# Side-chain changes in a minibinder for a Herbaspirillum hydroxylase

The target was a hydroxylase from *Herbaspirillum*, possibly a single domain of the enzyme. Its site combined loops and helices, with hydrophobic side chains lying among charged ones.

Target sequence: MAAITDVSAPFPYDGPHALQGPIQQALTRVIDPELALSIVDVGLIYSVRVADGVAHVELTMTSPACPLSEVVLDDARTEMRKVLPAGHGLDIQLVWEPPWEPARMSAKARHLMGW

Starting minibinder, 94 residues: MSMFLRFFERFAAIIKELAKENGDDDDVADELEDLFKKVRKAYFDFRERFPRRRRDKDDDKKKEEYKMLREITREFAEVQDIFYEFIEKKREKS

The binder initially set helices 1 and 3 against three target regions: the loop from Ile31 to Leu37, the stretch from Pro67 to Glu79, and the helix bearing Lys108 and Leu112. All structures and outcomes were computed, with none measured in an assay. Each mutant was made from, and compared with, the best design so far, called the incumbent.

## Phenylalanine 4 to leucine, phenylalanine 11 to leucine, tyrosine 66 to isoleucine

These three changes together were predicted to be severely damaging. In the incumbent, Phe4 rested on target Ala36 and Phe11 on target Leu112, while Tyr66 lay against target Val71 and Val72 and hydrogen-bonded to Asp75 and the Ile31 backbone. The mutant could not be placed reliably. Losing three aromatic rings may have removed too much interface.

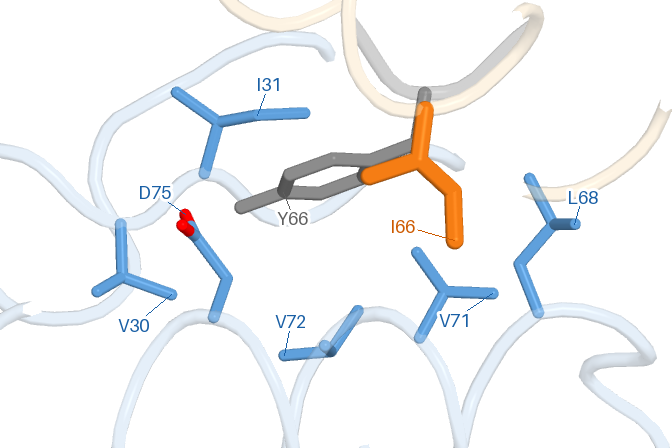
Tyrosine 66 (gray) to isoleucine (orange), overlaid on the incumbent's pose, with target residues in blue, including Ile31, Val71 and Asp75. These views use one predicted model apiece and draw its polar contacts as dashes; some don't hold up in repeat predictions, and the text doesn't count them.

## Phenylalanine 44 to aspartate

Aspartate here was predicted to be tolerated, without gain. Neither side chain made steady contact with the target from this helix 2 position, and the incumbent stayed.

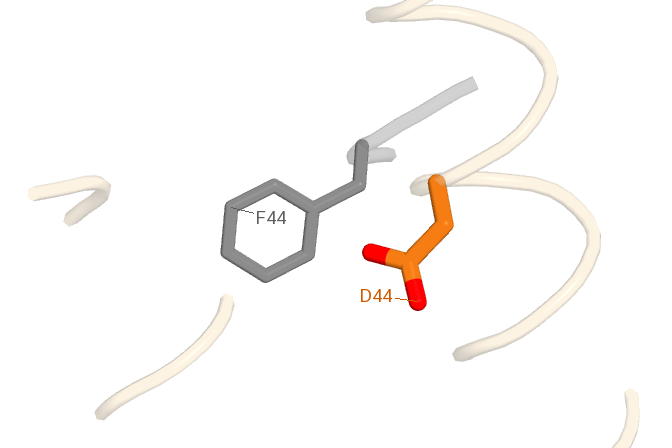
Phenylalanine 44 to aspartate, with no target residue near enough to draw.

## Isoleucine 14 to leucine

This helix 1 change was expected to help, and it was kept. Ile14 had no steady partner, whereas Leu14 reached target His111; binder Arg10 also met target Gly114. Leucine branches farther from the backbone, which probably placed its methyl groups nearer the histidine ring.

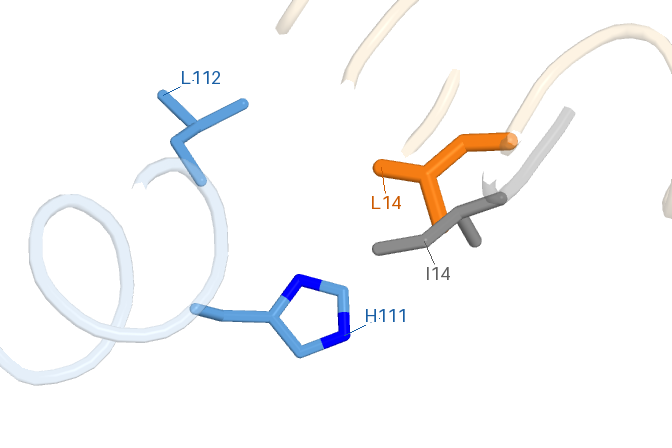
Isoleucine 14 to leucine, beside target His111 and Leu112.

## Tyrosine 66 to isoleucine, tyrosine 84 to tryptophan

The predicted effect of this helix 3 pair was strongly negative. Ile66 lost the tyrosine's hydrogen bonds and touched only target Val71. Trp84 still met target Lys108 and His111, but lost Leu112 and a hydrogen bond to His111, and the binder shifted. Both Ile66 mutants had now been rejected, casting suspicion on that change without isolating it.

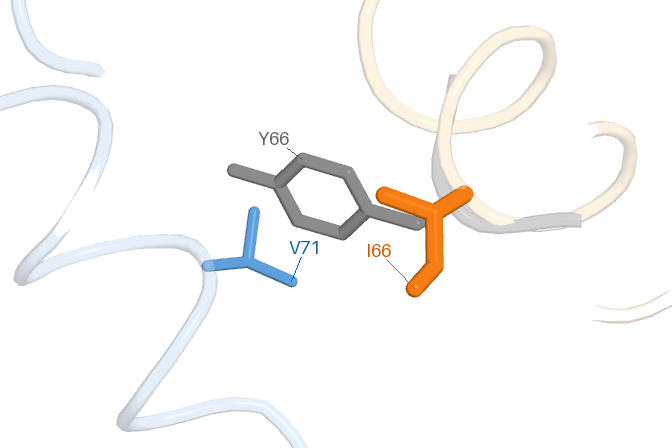
Tyrosine 66 to isoleucine near target Val71, with the incumbent overlaid on the new pose.

## Alanine 77 to serine

Serine was predicted to be harmless but brought no advantage, so alanine remained. Neither residue steadily engaged the target from this point on helix 3.

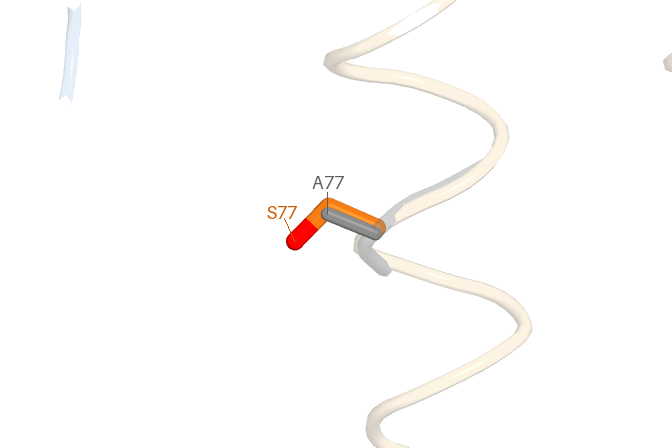
Alanine 77 to serine, with no target residue within drawing range.

## Phenylalanine 7 to asparagine, isoleucine 87 to leucine

Predicted to be advantageous, this mutant became the incumbent. Phe7 had covered target Leu37, Leu112 and Met113; Asn7 instead hydrogen-bonded to the backbone of target Leu35. Leu87, late in helix 3, grazed target Ile4, where isoleucine had no steady contact. An amide suits exposed loop backbone, although either change could have supplied the gain.

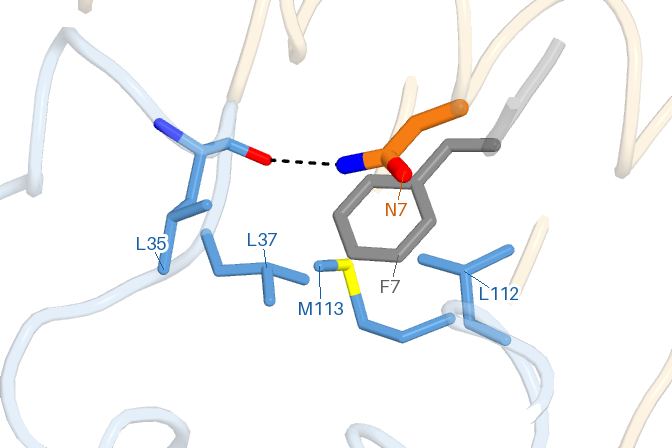
Phenylalanine 7 to asparagine, among target Leu35, Leu37, Leu112 and Met113.

## Arginine 70 to leucine, leucine 87 to phenylalanine, glutamate 88 to threonine

These helix 3 changes were expected to hurt badly and were discarded. Arg70 had formed salt bridges with target Asp75 and Glu79 and bonded to the Arg29 backbone; leucine merely touched Asp75. Phe87 reached target His111, while Thr88 lost glutamate's contact with target Ala3. In the shifted pose, binder Arg74 took over both salt bridges, suggesting that this acidic patch favored a positive partner.

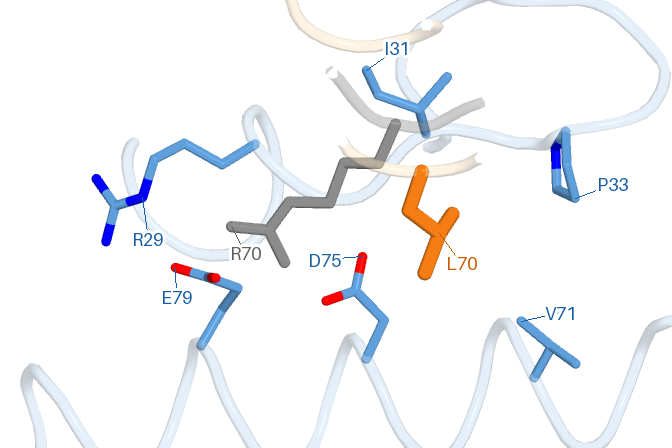
Arginine 70 to leucine, near target Arg29, Asp75 and Glu79.

## Phenylalanine 4 to leucine, threonine 73 to alanine, tyrosine 84 to tryptophan

The predicted effect was positive, and all three changes were carried forward. As the binder moved, position 4 traded contact with target Ala36 for a backbone-to-backbone hydrogen bond with Glu34. Ala73 sat against target Pro33 and Ala36, whereas threonine had met Ile31, Ala36 and Leu37. Trp84 kept target Lys108 and His111 but lost the tyrosine's hydrogen bonds. Leu4 and Trp84 had each appeared in rejected mutants, so context apparently mattered; perhaps the small alanine let helix 3 settle differently against the loop.

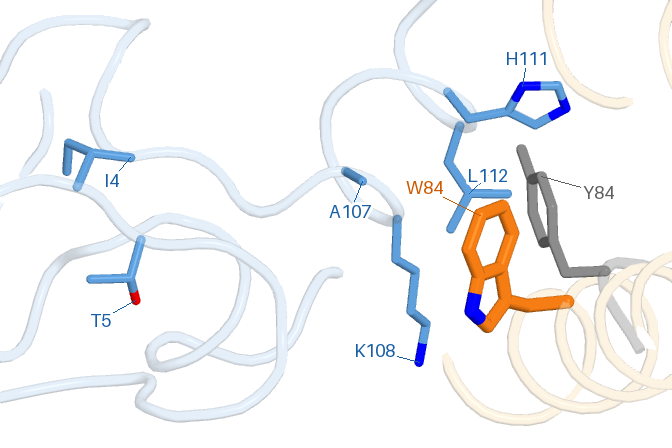
Tyrosine 84 to tryptophan, beside target Lys108, His111 and Leu112.

## Methionine 3 to tryptophan

Tryptophan early in helix 1 was predicted to be tolerated. It retained methionine's contacts with target Leu35 and Met113 and added Trp115, but the extra contact brought no clear benefit, and methionine stayed.

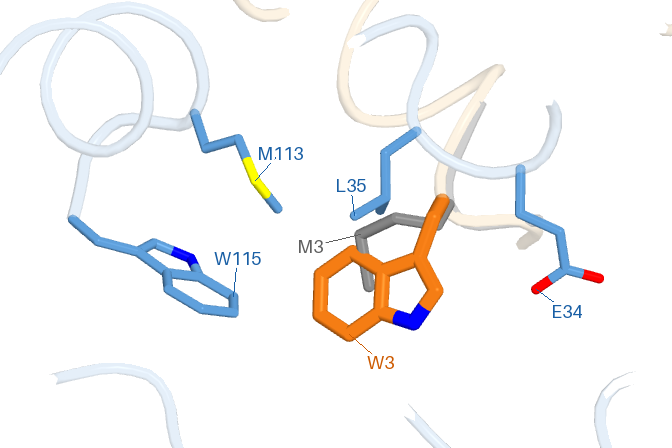
Methionine 3 to tryptophan, near target Leu35, Met113 and Trp115.

## Leucine 4 to phenylalanine, leucine 69 to glycine, tryptophan 84 to methionine

This combination was predicted to be very harmful and was dropped. The binder shifted, Phe4 lost the backbone bond to target Glu34, and Met84 only brushed target His111. Gly69 grazed target Ile31 instead of Pro33 and Leu68. Glycine may have destabilized helix 3, compounding the loss of the broad tryptophan ring.

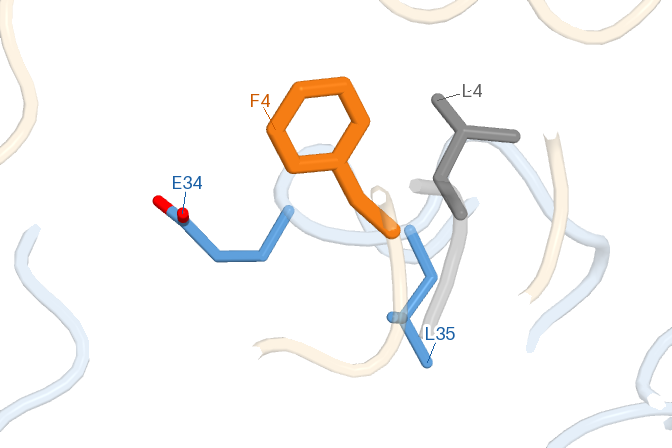
Leucine 4 to phenylalanine near target Glu34 and Leu35, with the incumbent overlaid on the new pose.

## Methionine 3 to phenylalanine, glutamine 80 to methionine

The pair was expected to hurt greatly, so the incumbent stood. Phe3 added contacts with target Leu37 and Leu112. Met80, in helix 3, kept target Leu112 but lost glutamine's bond to the Ala36 backbone. The pose moved, and binder Leu4 and Asn7 lost their hydrogen bonds to the loop, for which added hydrophobic contact apparently could not compensate.

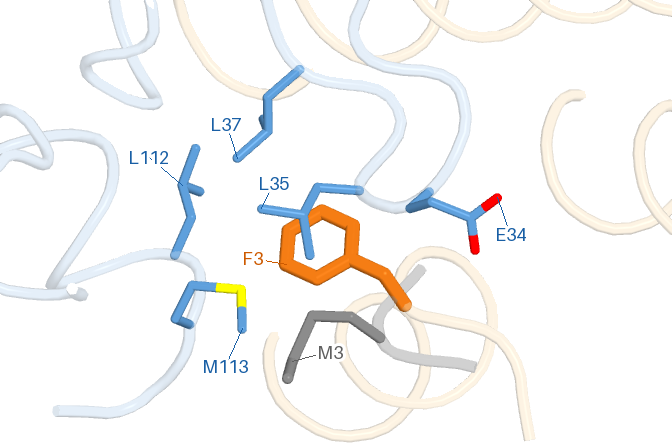
Methionine 3 to phenylalanine near target Leu35, Leu37, Leu112 and Met113, with the incumbent overlaid on the new pose.

## Leucine 69 to glutamine, phenylalanine 83 to glutamate

These two polar replacements in helix 3 were predicted to be helpful, giving a new incumbent. Leu69 had only skimmed the target, but Gln69 hydrogen-bonded to target Glu34 and the Pro33 backbone. Phe83 had leaned on target His111 and Leu112; Glu83 kept the histidine contact and added a hydrogen bond to it. Either or both may have helped by satisfying polar groups.

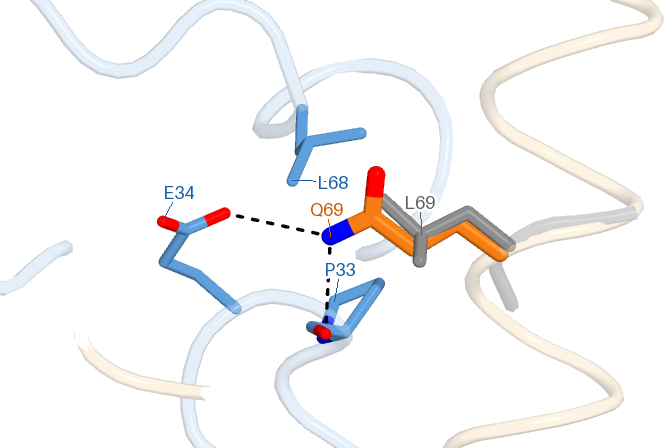
Leucine 69 to glutamine, beside target Pro33, Glu34 and Leu68.

## Glutamine 80 to isoleucine

The predicted effect was neutral, and glutamine was retained. Both residues touched target Leu112. Gln80 had already lost its bond to target Ala36 in this incumbent, so isoleucine probably sacrificed little.

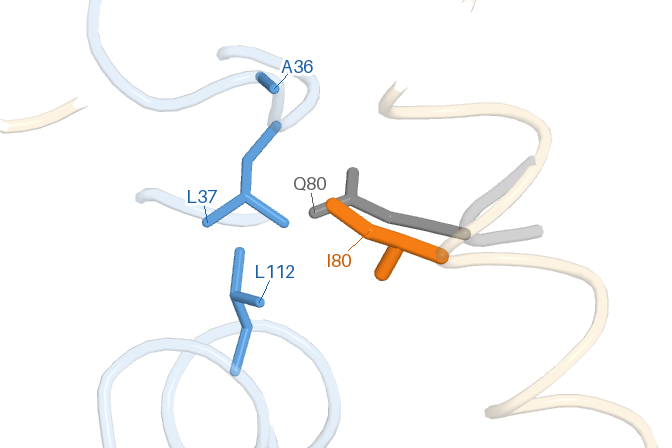
Glutamine 80 to isoleucine, near target Ala36, Leu37 and Leu112.

## Asparagine 7 to glutamine, glutamine 69 to leucine, glutamine 80 to histidine

Predicted to be highly damaging, this mutant was set aside. Asn7 and Gln69 had hydrogen-bonded to the target loop, and Gln80 had touched target Leu112. Leucine cannot form side-chain hydrogen bonds, and a longer amide at position 7 might fit poorly, but no dependable pose emerged to support either explanation.

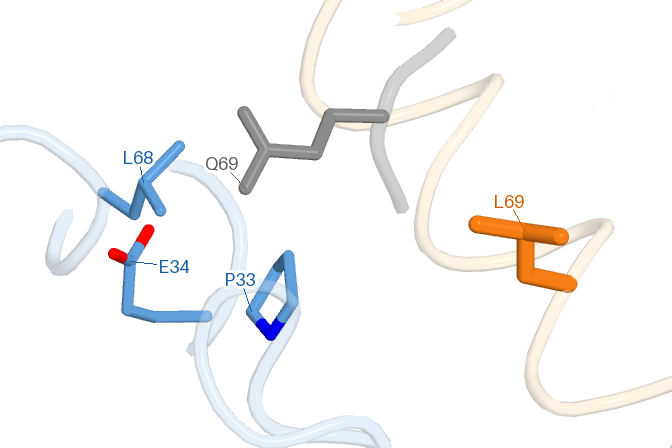
Glutamine 69 to leucine, overlaid on the incumbent's pose near target Pro33, Glu34 and Leu68.

## Alanine 77 to serine, revisited

This time serine was predicted to be very harmful and was rejected. Ala77 now lightly touched target Ile31 and Ala36, while Ser77 held no steady contact. The binder shifted, and its Leu4 and Asn7 lost their bonds to the loop. A hydroxyl tolerated away from the target was perhaps unwelcome once it faced nonpolar residues.

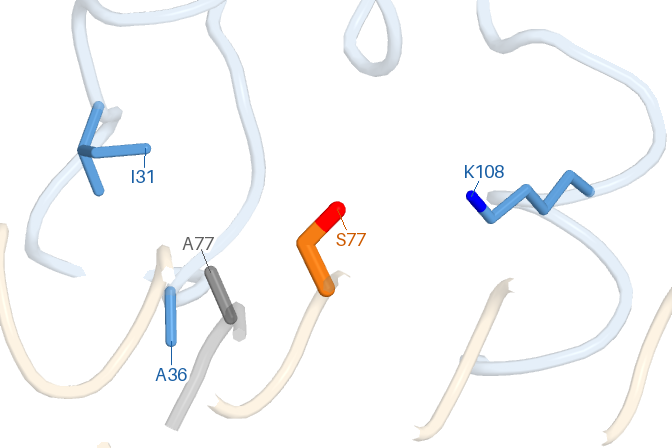
Alanine 77 to serine, near target Ile31, Ala36 and Lys108.

## Alanine 77 to serine, glutamine 80 to glycine, leucine 87 to tyrosine

Together these changes had a strongly negative predicted effect. Ser77 met target Ile31, Gly80 scarcely reached target Leu112, and Tyr87 retained leucine's contact with target His111. The pose changed, bringing binder Phe36 and Arg40 onto target Leu112 while binder Leu4 and Asn7 again lost their loop bonds. Serine alone might have sufficed, though glycine could also have weakened the helix.

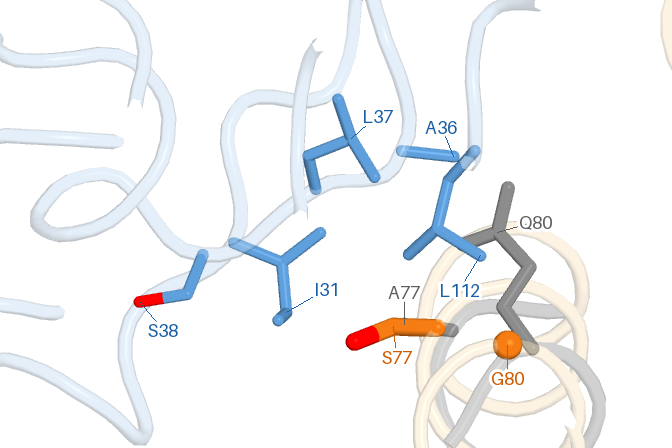
Alanine 77 to serine and glutamine 80 to glycine, near target Ile31, Ala36 and Leu112.

## What the predictions favored

The best design was the mutant that introduced Gln69 and Glu83, having inherited Leu4, Asn7, Leu14, Ala73, Trp84 and Leu87. It was predicted to be far better than the start, with a confidently modelled interface.

Final sequence: MSMLLRNFERFAALIKELAKENGDDDDVADELEDLFKKVRKAYFDFRERFPRRRRDKDDDKKKEEYKMQREIAREFAEVQDIEWEFLEKKREKS

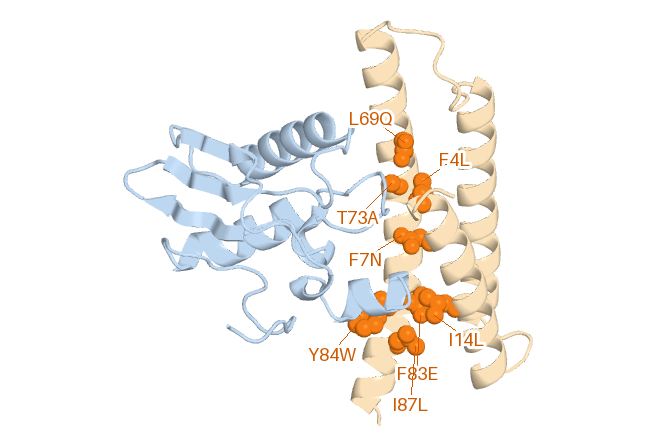
The final complex, with the target pale blue, the binder pale orange and changed side chains as orange spheres.

At the target's Ile31 to Leu37 loop, the predictions favored hydrogen bonds from the binder's Asn7 and Gln69 amides and its position 4 backbone, with small alanines at 73 and 77. Target Asp75 was matched by binder arginines 70 and 74, and target Pro67 and Leu68 by aromatic Tyr66. Around target His111 and Leu112, the favored binder offered hydrophobic Phe11, Leu14, Trp84 and Leu87, plus Glu83 as a hydrogen-bond partner.

The predictions disfavored serine at binder position 77 once it faced the loop, as well as combinations that removed Tyr66 or Arg70, put glycine in helix 3, or disrupted the loop hydrogen bonds. Of the retained changes, only Leu14 was tested alone, so the others were supported only in combination.